# Reading a minibinder interface through its substitutions

The target is a bacterial dinitrogenase iron-molybdenum cofactor biosynthesis domain-containing protein.

Target sequence: MPATLLIPLYRDEVAPRFDLAGEVLLVTLDAEGTETERSSVVLAHASSEDICRMALEEKVRTVICSGIDEEFWQYLRWKRIEVIDNVIGPVEEALRRHAAGMLRSGDILFHREGA

Starting minibinder, 94 residues: MSKEEREVMEMIEEVKSAEVEEGIELLYAFVKELYKRNLLSPKELDYGVIIVFYVAFGEEIDEKDVKMLRKVSGGKNPLAEAVIELARDLEKRR

Modelled complex:
Amino acid sequence: MPATLLIPLYRDEVAPRFDLAGEVLLVTLDAEGTETERSSVVLAHASSEDICRMALEEKVRTVICSGIDEEFWQYLRWKRIEVIDNVIGPVEEALRRHAAGMLRSGDILFHREGA
Amino acid sequence: MSKEEREVMEMIEEVKSAEVEEGIELLYAFVKELYKRNLLSPKELDYGVIIVFYVAFGEEIDEKDVKMLRKVSGGKNPLAEAVIELARDLEKRR
């Protein structure tokens, strides 16, 4: 089945806070996990409630985000939406790792000296 | 003063001397660079980025996040304090 990912955006990075994201990336994957479509949606104002509503309306399977308040984290999981949270760094690296099955909550996607 | 200390001080001066919009960009880059150099812990990076993000979006810095940055640094990382001070200066100037 095709699947949709939702990623709160700050420029080319995962937004540091779910509640302050003014833009959201929606990525559609086919049954093989290959990206077939993407679009960004600019929000009239940053709102965790509106992002969660969009996730339900768009039948999002997975949210990839950074900081998210517990209330919304639990809400999404109650709705059977996977949440990969506390991800810091470029959206394209997050997508690449997700496609490889390697993206984990807490991942920091910037290179560190001595790593 | 070590080479690293000089480079860090130069980055701080770049943020201070830039116009507000550029200063915000330089501060965001500064926080990431400190992490890359192992001068901020992962948790310090997390809260530091959030603090700069408030300023970038024209929002007031949430004092809860400042308190958390200080807590995760044990109150002992002068570079975490520098990030807070630079962010507040930019918040005031914008």

The site consists mostly of target loops. One stretch presents Y10, P16 and the helical L20 among the charged R11, E13 and R17. Another part includes I88, I108, F110, R112 and E113. The binder meets them mainly with helices 2 and 3 and the adjoining loops.

All structures and effects on binding here are computed, not measured. Each variant is made from and compared with the reference, the best design so far.

## 1. Y54E

Binder Y54, on helix 3, rests against target L20. Predicted binding improves under Y54E, and this variant becomes the reference.

E54 has no steady partner, but binder E59 gains a salt bridge to target R17, while binder D46 and F53 lose contacts. Extra negative charge near the arginine may explain the gain.

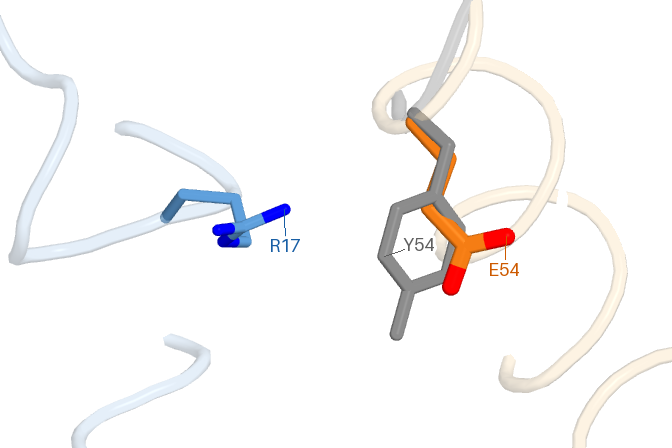
Y54E near target R17, with the old side chain gray, the new one orange and target residues blue. Each close-up shows one of several predicted models, with close polar atoms joined by dashes; a bond that most other predictions lack is treated as absent in the text.

## 2. Y28V

Binder Y28, on helix 2, touches target Y10 and E13 and hydrogen-bonds to the latter. With Y28V, the binder is predicted to grip far worse.

No reliable placement on the target emerges. Valine probably lacks the reach to replace either the ring or its hydroxyl.

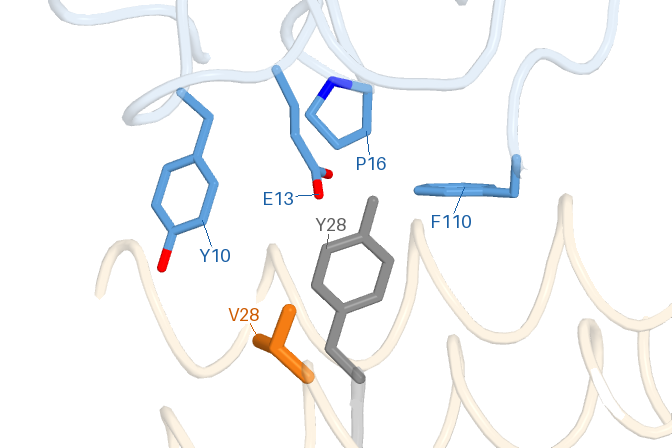
Y28V with target Y10, E13, P16 and F110.

## 3. E59Y

Binder E59, in the loop after helix 3, pairs with target R17. If the binder acquires E59Y, the complex is expected to be far less stable.

How this variant would sit is uncertain. Trading a carboxylate for a bulky neutral ring plausibly removes a useful attraction to the arginine.

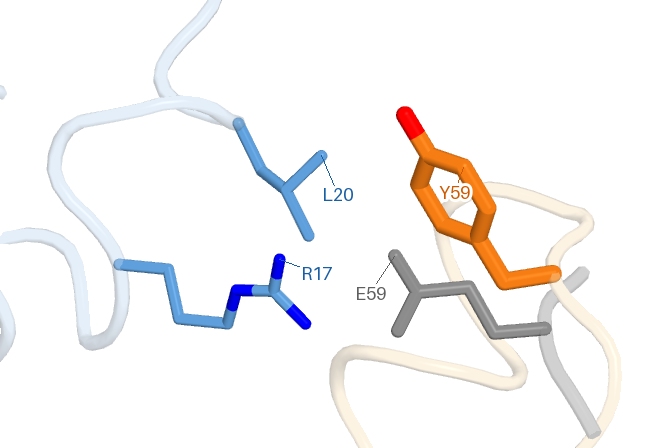
E59Y with target R17 and L20.

## 4. K36W

Binder K36, on helix 2, lies against target F110 and shares a backbone-to-backbone hydrogen bond with target E113. Modelled binding is severely impaired under K36W.

The variant has no dependable pose. A rigid indole may not fit where the flexible lysine lets the backbones approach.

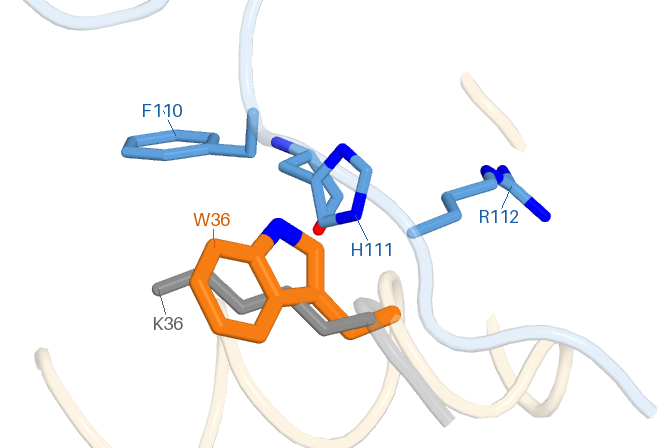
K36W with target F110, H111 and R112.

## 5. Y35A

Binder Y35, on helix 2, contacts target I108, F110 and R112, with a backbone hydrogen bond to R112. With Y35A, the predicted grip is far weaker.

The binder cannot be placed with confidence. Cutting the ring back to a methyl group likely empties the space among these target residues.

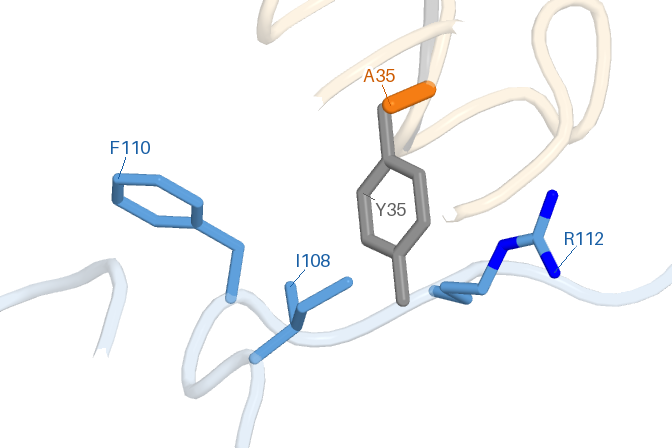
Y35A overlaid on the reference pose, with target I108, F110 and R112.

## 6. E59K

This substitution reverses the charge of binder loop residue E59, the partner of target R17. The computed complex is far less stable.

K59 finds no lasting contact. Together with E59Y, this suggests a preference for negative charge here, and the arginine may also repel lysine.

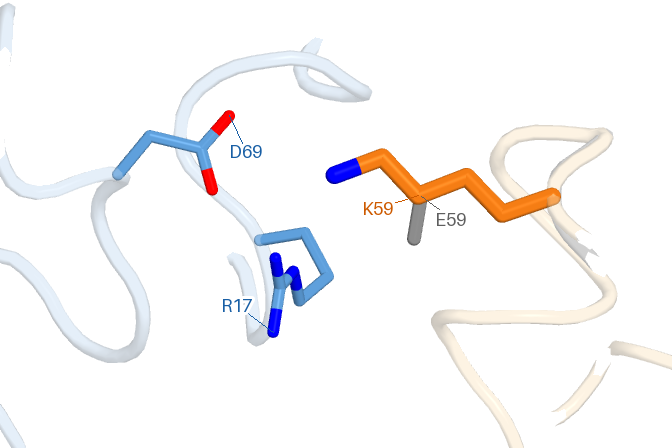
E59K with target R17 and D69.

## 7. F53L

Binder F53, on helix 3, sits against target Y10 and P16. Predicted binding falls sharply under F53L.

No trustworthy arrangement of the complex results. Leucine keeps the hydrophobic character, but may not replace the broad, flat face that phenylalanine offers to tyrosine and proline rings.

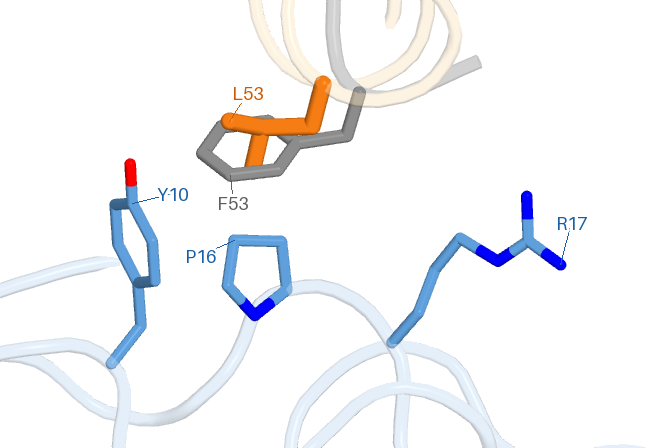
F53L with target Y10, P16 and R17.

## 8. Y28F

Binder Y28 touches target Y10 and E13, and Y28F removes only the hydroxyl, its hydrogen-bonding group. The modelled binder holds the target far less well.

F28 still meets target Y10 but loses E13. Binder P42, D46 and I50 gain contacts, while binder E59 loses its salt bridge. The hydroxyl appears important in this reference, although the wider rearrangement may contribute.

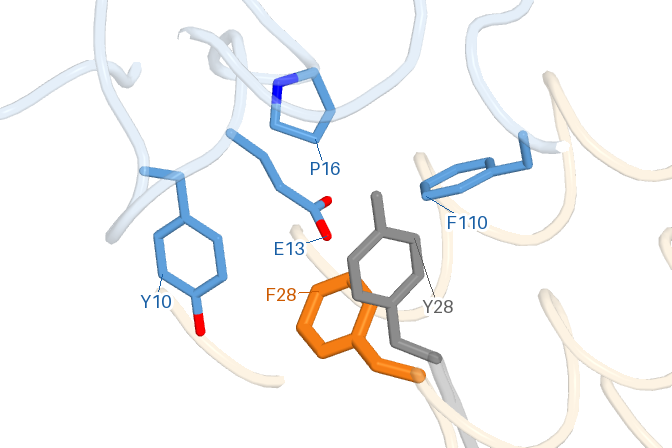
Y28F with target Y10, E13, P16 and F110.

## 9. E25K

Binder E25, on helix 2, forms a salt bridge with target R11. With E25K in place, the complex is predicted to be much less stable.

Its geometry is unresolved. Repulsion between the new lysine and the arginine is a likely cause.

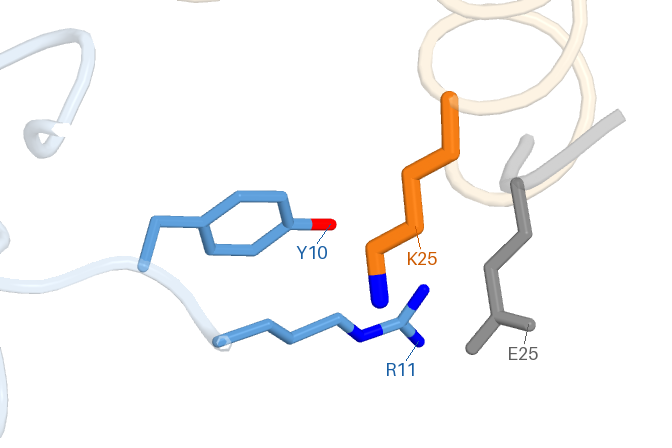
E25K with target Y10 and R11.

## 10. E54N

Binder E54, on helix 3, has no steady target contact in the reference. Computed binding is impaired under E54N.

N54 hydrogen-bonds to target R17 and binder F57 reaches target Y10, but the salt bridge from binder E59 disappears. Negative charge at position 54 may be worth more than a neutral hydrogen bond.

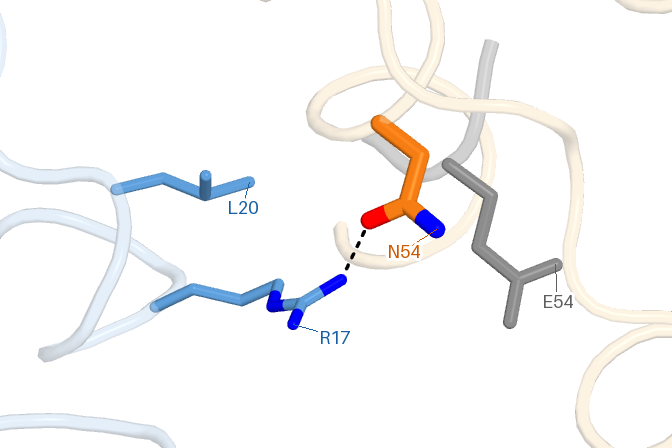
E54N with target R17 and L20.

## 11. F57M

Binder F57, on helix 3, leans on target L20. With F57M, the binder is predicted to grip far better. This becomes the reference, retaining Y54E.

M57 only grazes target Y10 and L20. Binder E25, Y28 and K32 gain packing against target R11, P16 and E13, respectively, although binder E59 loses its salt bridge. A slimmer, flexible side chain may let helix 2 settle closer.

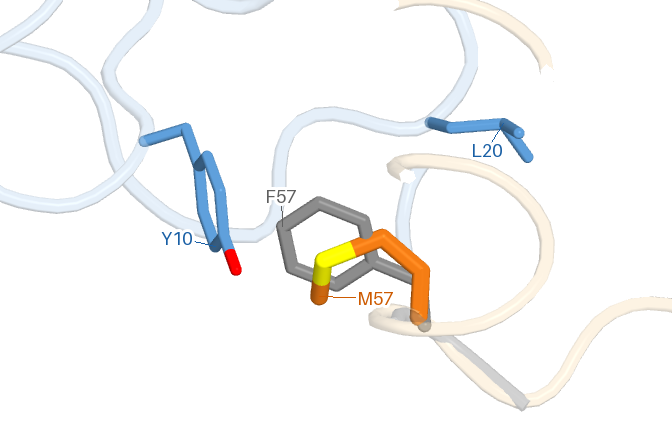
F57M with target Y10 and L20.

## 12. L45R

Binder L45, on helix 3, nestles against target I88 and I108. If it becomes arginine, the complex is expected to lose much of its stability.

No convincing docked position is found. Burying a charge against two isoleucines probably costs hydration without supplying a polar partner.

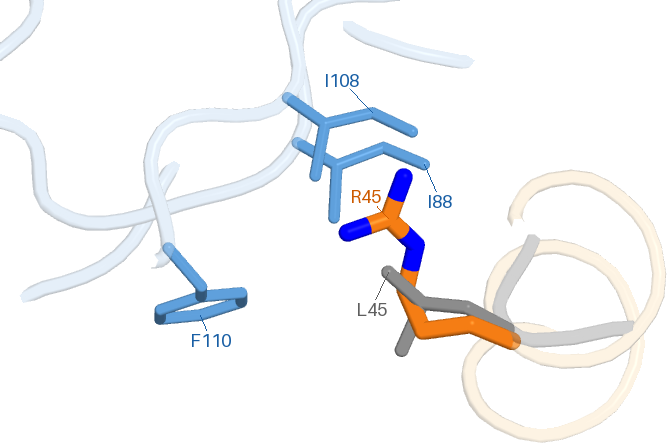
L45R overlaid on the reference pose, with target I88, I108 and F110.

## 13. R37G

Binder R37, at the end of helix 2, touches target E113. Predicted binding is roughly preserved under R37G, and the substitution is not carried forward.

G37 makes only glancing contact with that glutamate, suggesting that the arginine side chain contributes little.

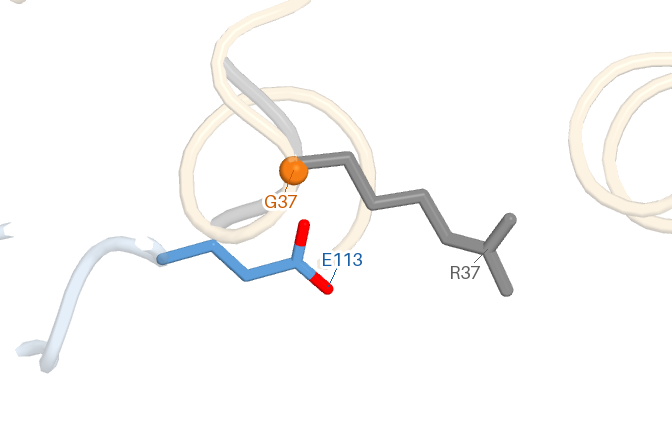
R37G with target E113.

## 14. E25K

In the reference carrying M57, binder E25 both lies against target R11 and forms a salt bridge with it. With E25K, the modelled grip is again far worse.

The pose is again uncertain. The added packing in this reference apparently cannot offset facing positive charges.

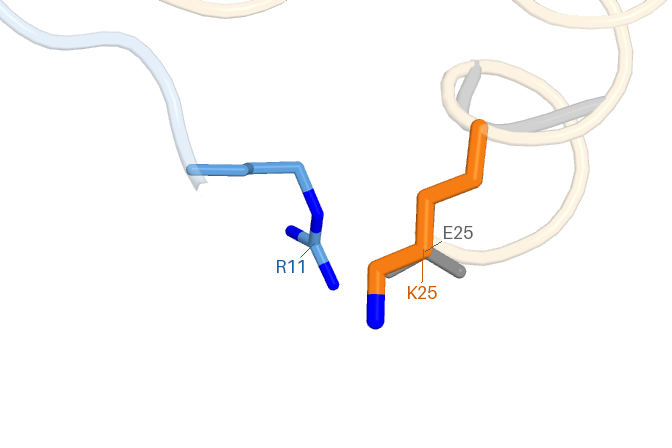
E25K overlaid on the reference pose, with target R11.

## 15. F53I

Binder F53 now contacts target Y10, A15, P16, R17 and L20. Given F53I, the predicted complex is far less stable.

I53 keeps target Y10, P16 and R17 but loses A15 and L20, and binder Y28 parts from target P16. The smaller, branched side chain seems to fill this space poorly.

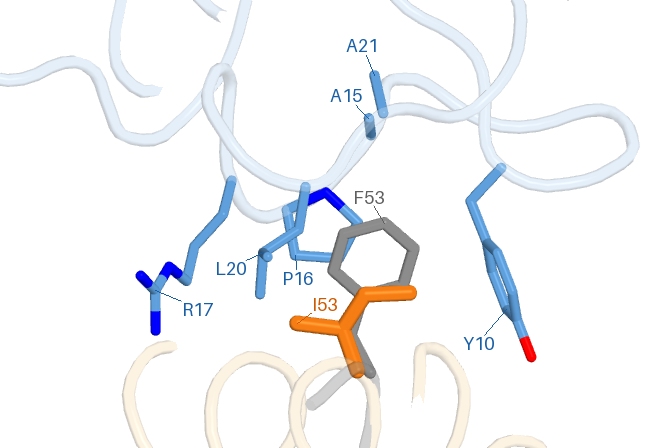
F53I with target Y10, A15, P16, R17, L20 and A21.

## 16. K32L

Binder K32, on helix 2, lies along target E13 and F110 and forms a salt bridge with E13. Computed binding is greatly impaired under K32L.

L32 retains only F110, and binder Y28 loses its hydrogen bond to target E13. Leucine may fit too poorly here to make up for the lost polar contacts.

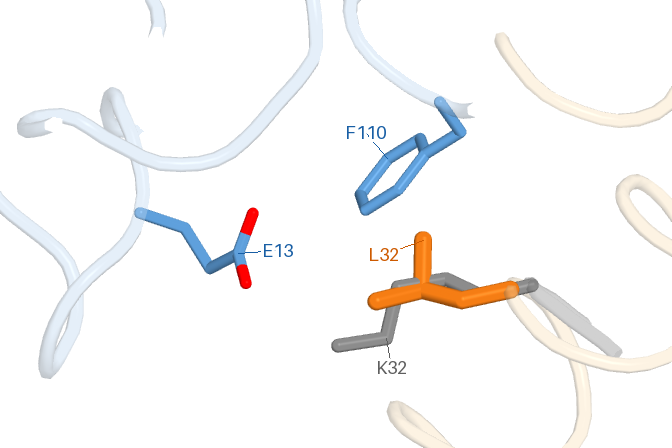
K32L with target E13 and F110.

## 17. E25W

Binder E25, the salt-bridge partner of target R11, becomes a large aromatic residue. With E25W, the binder is predicted to grip about as well, and the reference keeps E25.

W25 rests against target Y10 and R11. Binder L45 gains target F110, while binder Y28 and K32 lose some packing. Aromatic contact can apparently replace the salt bridge, which suggests that lysine suffers from its positive charge.

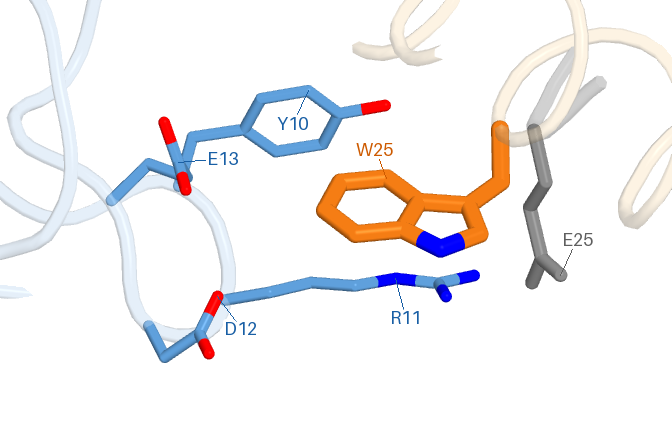
E25W with target Y10, R11, D12 and E13.

## 18. F53V

Binder F53 spans target Y10, A15, P16, R17 and L20. If the binder acquires F53V, the complex is expected to be less stable.

V53 retains Y10, P16 and L20, while binder Y28 loses target P16. The ring again seems preferable, though the contacts do not explain why valine costs less than isoleucine.

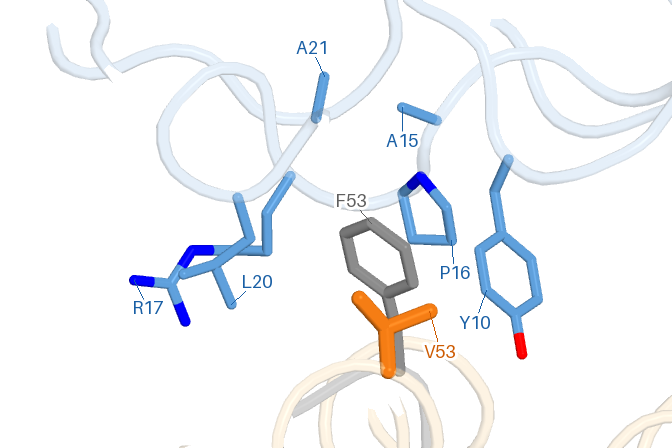
F53V with target Y10, A15, P16, R17, L20 and A21.

## 19. K32I

Binder K32 pairs with target E13 and touches target F110. Predicted binding improves under K32I, and this variant becomes the reference.

I32 retains only F110, and binder Y28 loses its hydrogen bond to target E13, just as with leucine. The contacts therefore cannot explain the opposite outcomes. Isoleucine's branching may fit better, and neither polar bond to E13 appears indispensable.

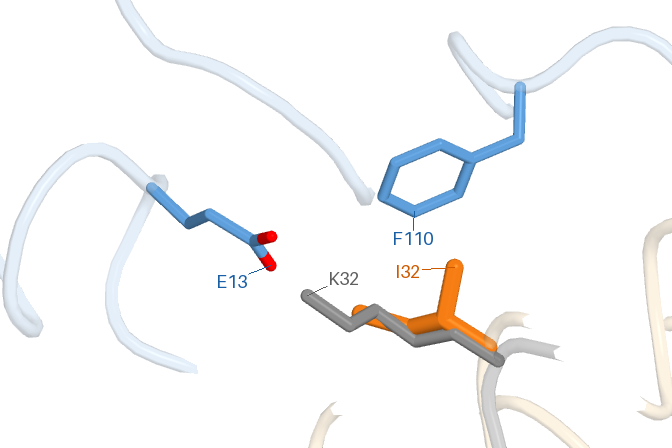
K32I with target E13 and F110.

## The resulting design

The best design overall carries Y54E, F57M and K32I. It has a confidently modelled interface and is predicted to bind far better than the start.

Final sequence: MSKEEREVMEMIEEVKSAEVEEGIELLYAFVIELYKRNLLSPKELDYGVIIVFEVAMGEEIDEKDVKMLRKVSGGKNPLAEAVIELARDLEKRR

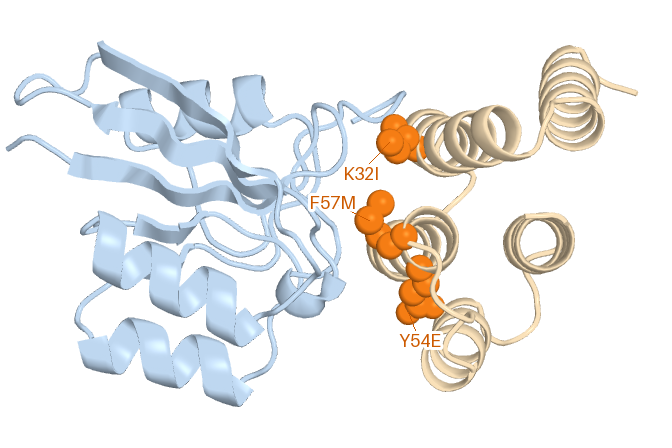
The final complex, with the target pale blue, the binder pale orange and side chains that differ from the start as orange spheres.

## What this target wants from a binder

The predictions favor aromatic side chains at three binder positions: Y28 against target Y10 and P16, F53 across the patch from target Y10 to L20, and Y35 against target I108, F110 and R112. Every smaller replacement tried at these positions fares worse, even phenylalanine at 28.

Around them, shape matters. The models favor binder L45 against target I88 and I108, binder I32 and K36 beside target F110, and flexible methionine over phenylalanine at 57. They disfavor arginine at 45, leucine at 32 and tryptophan at 36, while position 37 tolerates glycine.

Near the target's arginines, the predictions favor glutamate. In the final design, binder E25 pairs with target R11, where tryptophan serves about equally in the reference tested, and binder E54 pairs with target R17. Binder E59 ends up against target L20, and its advantage is tested only while it pairs with R17. The predictions argue against lysine at 25 or 59 and tyrosine at 59.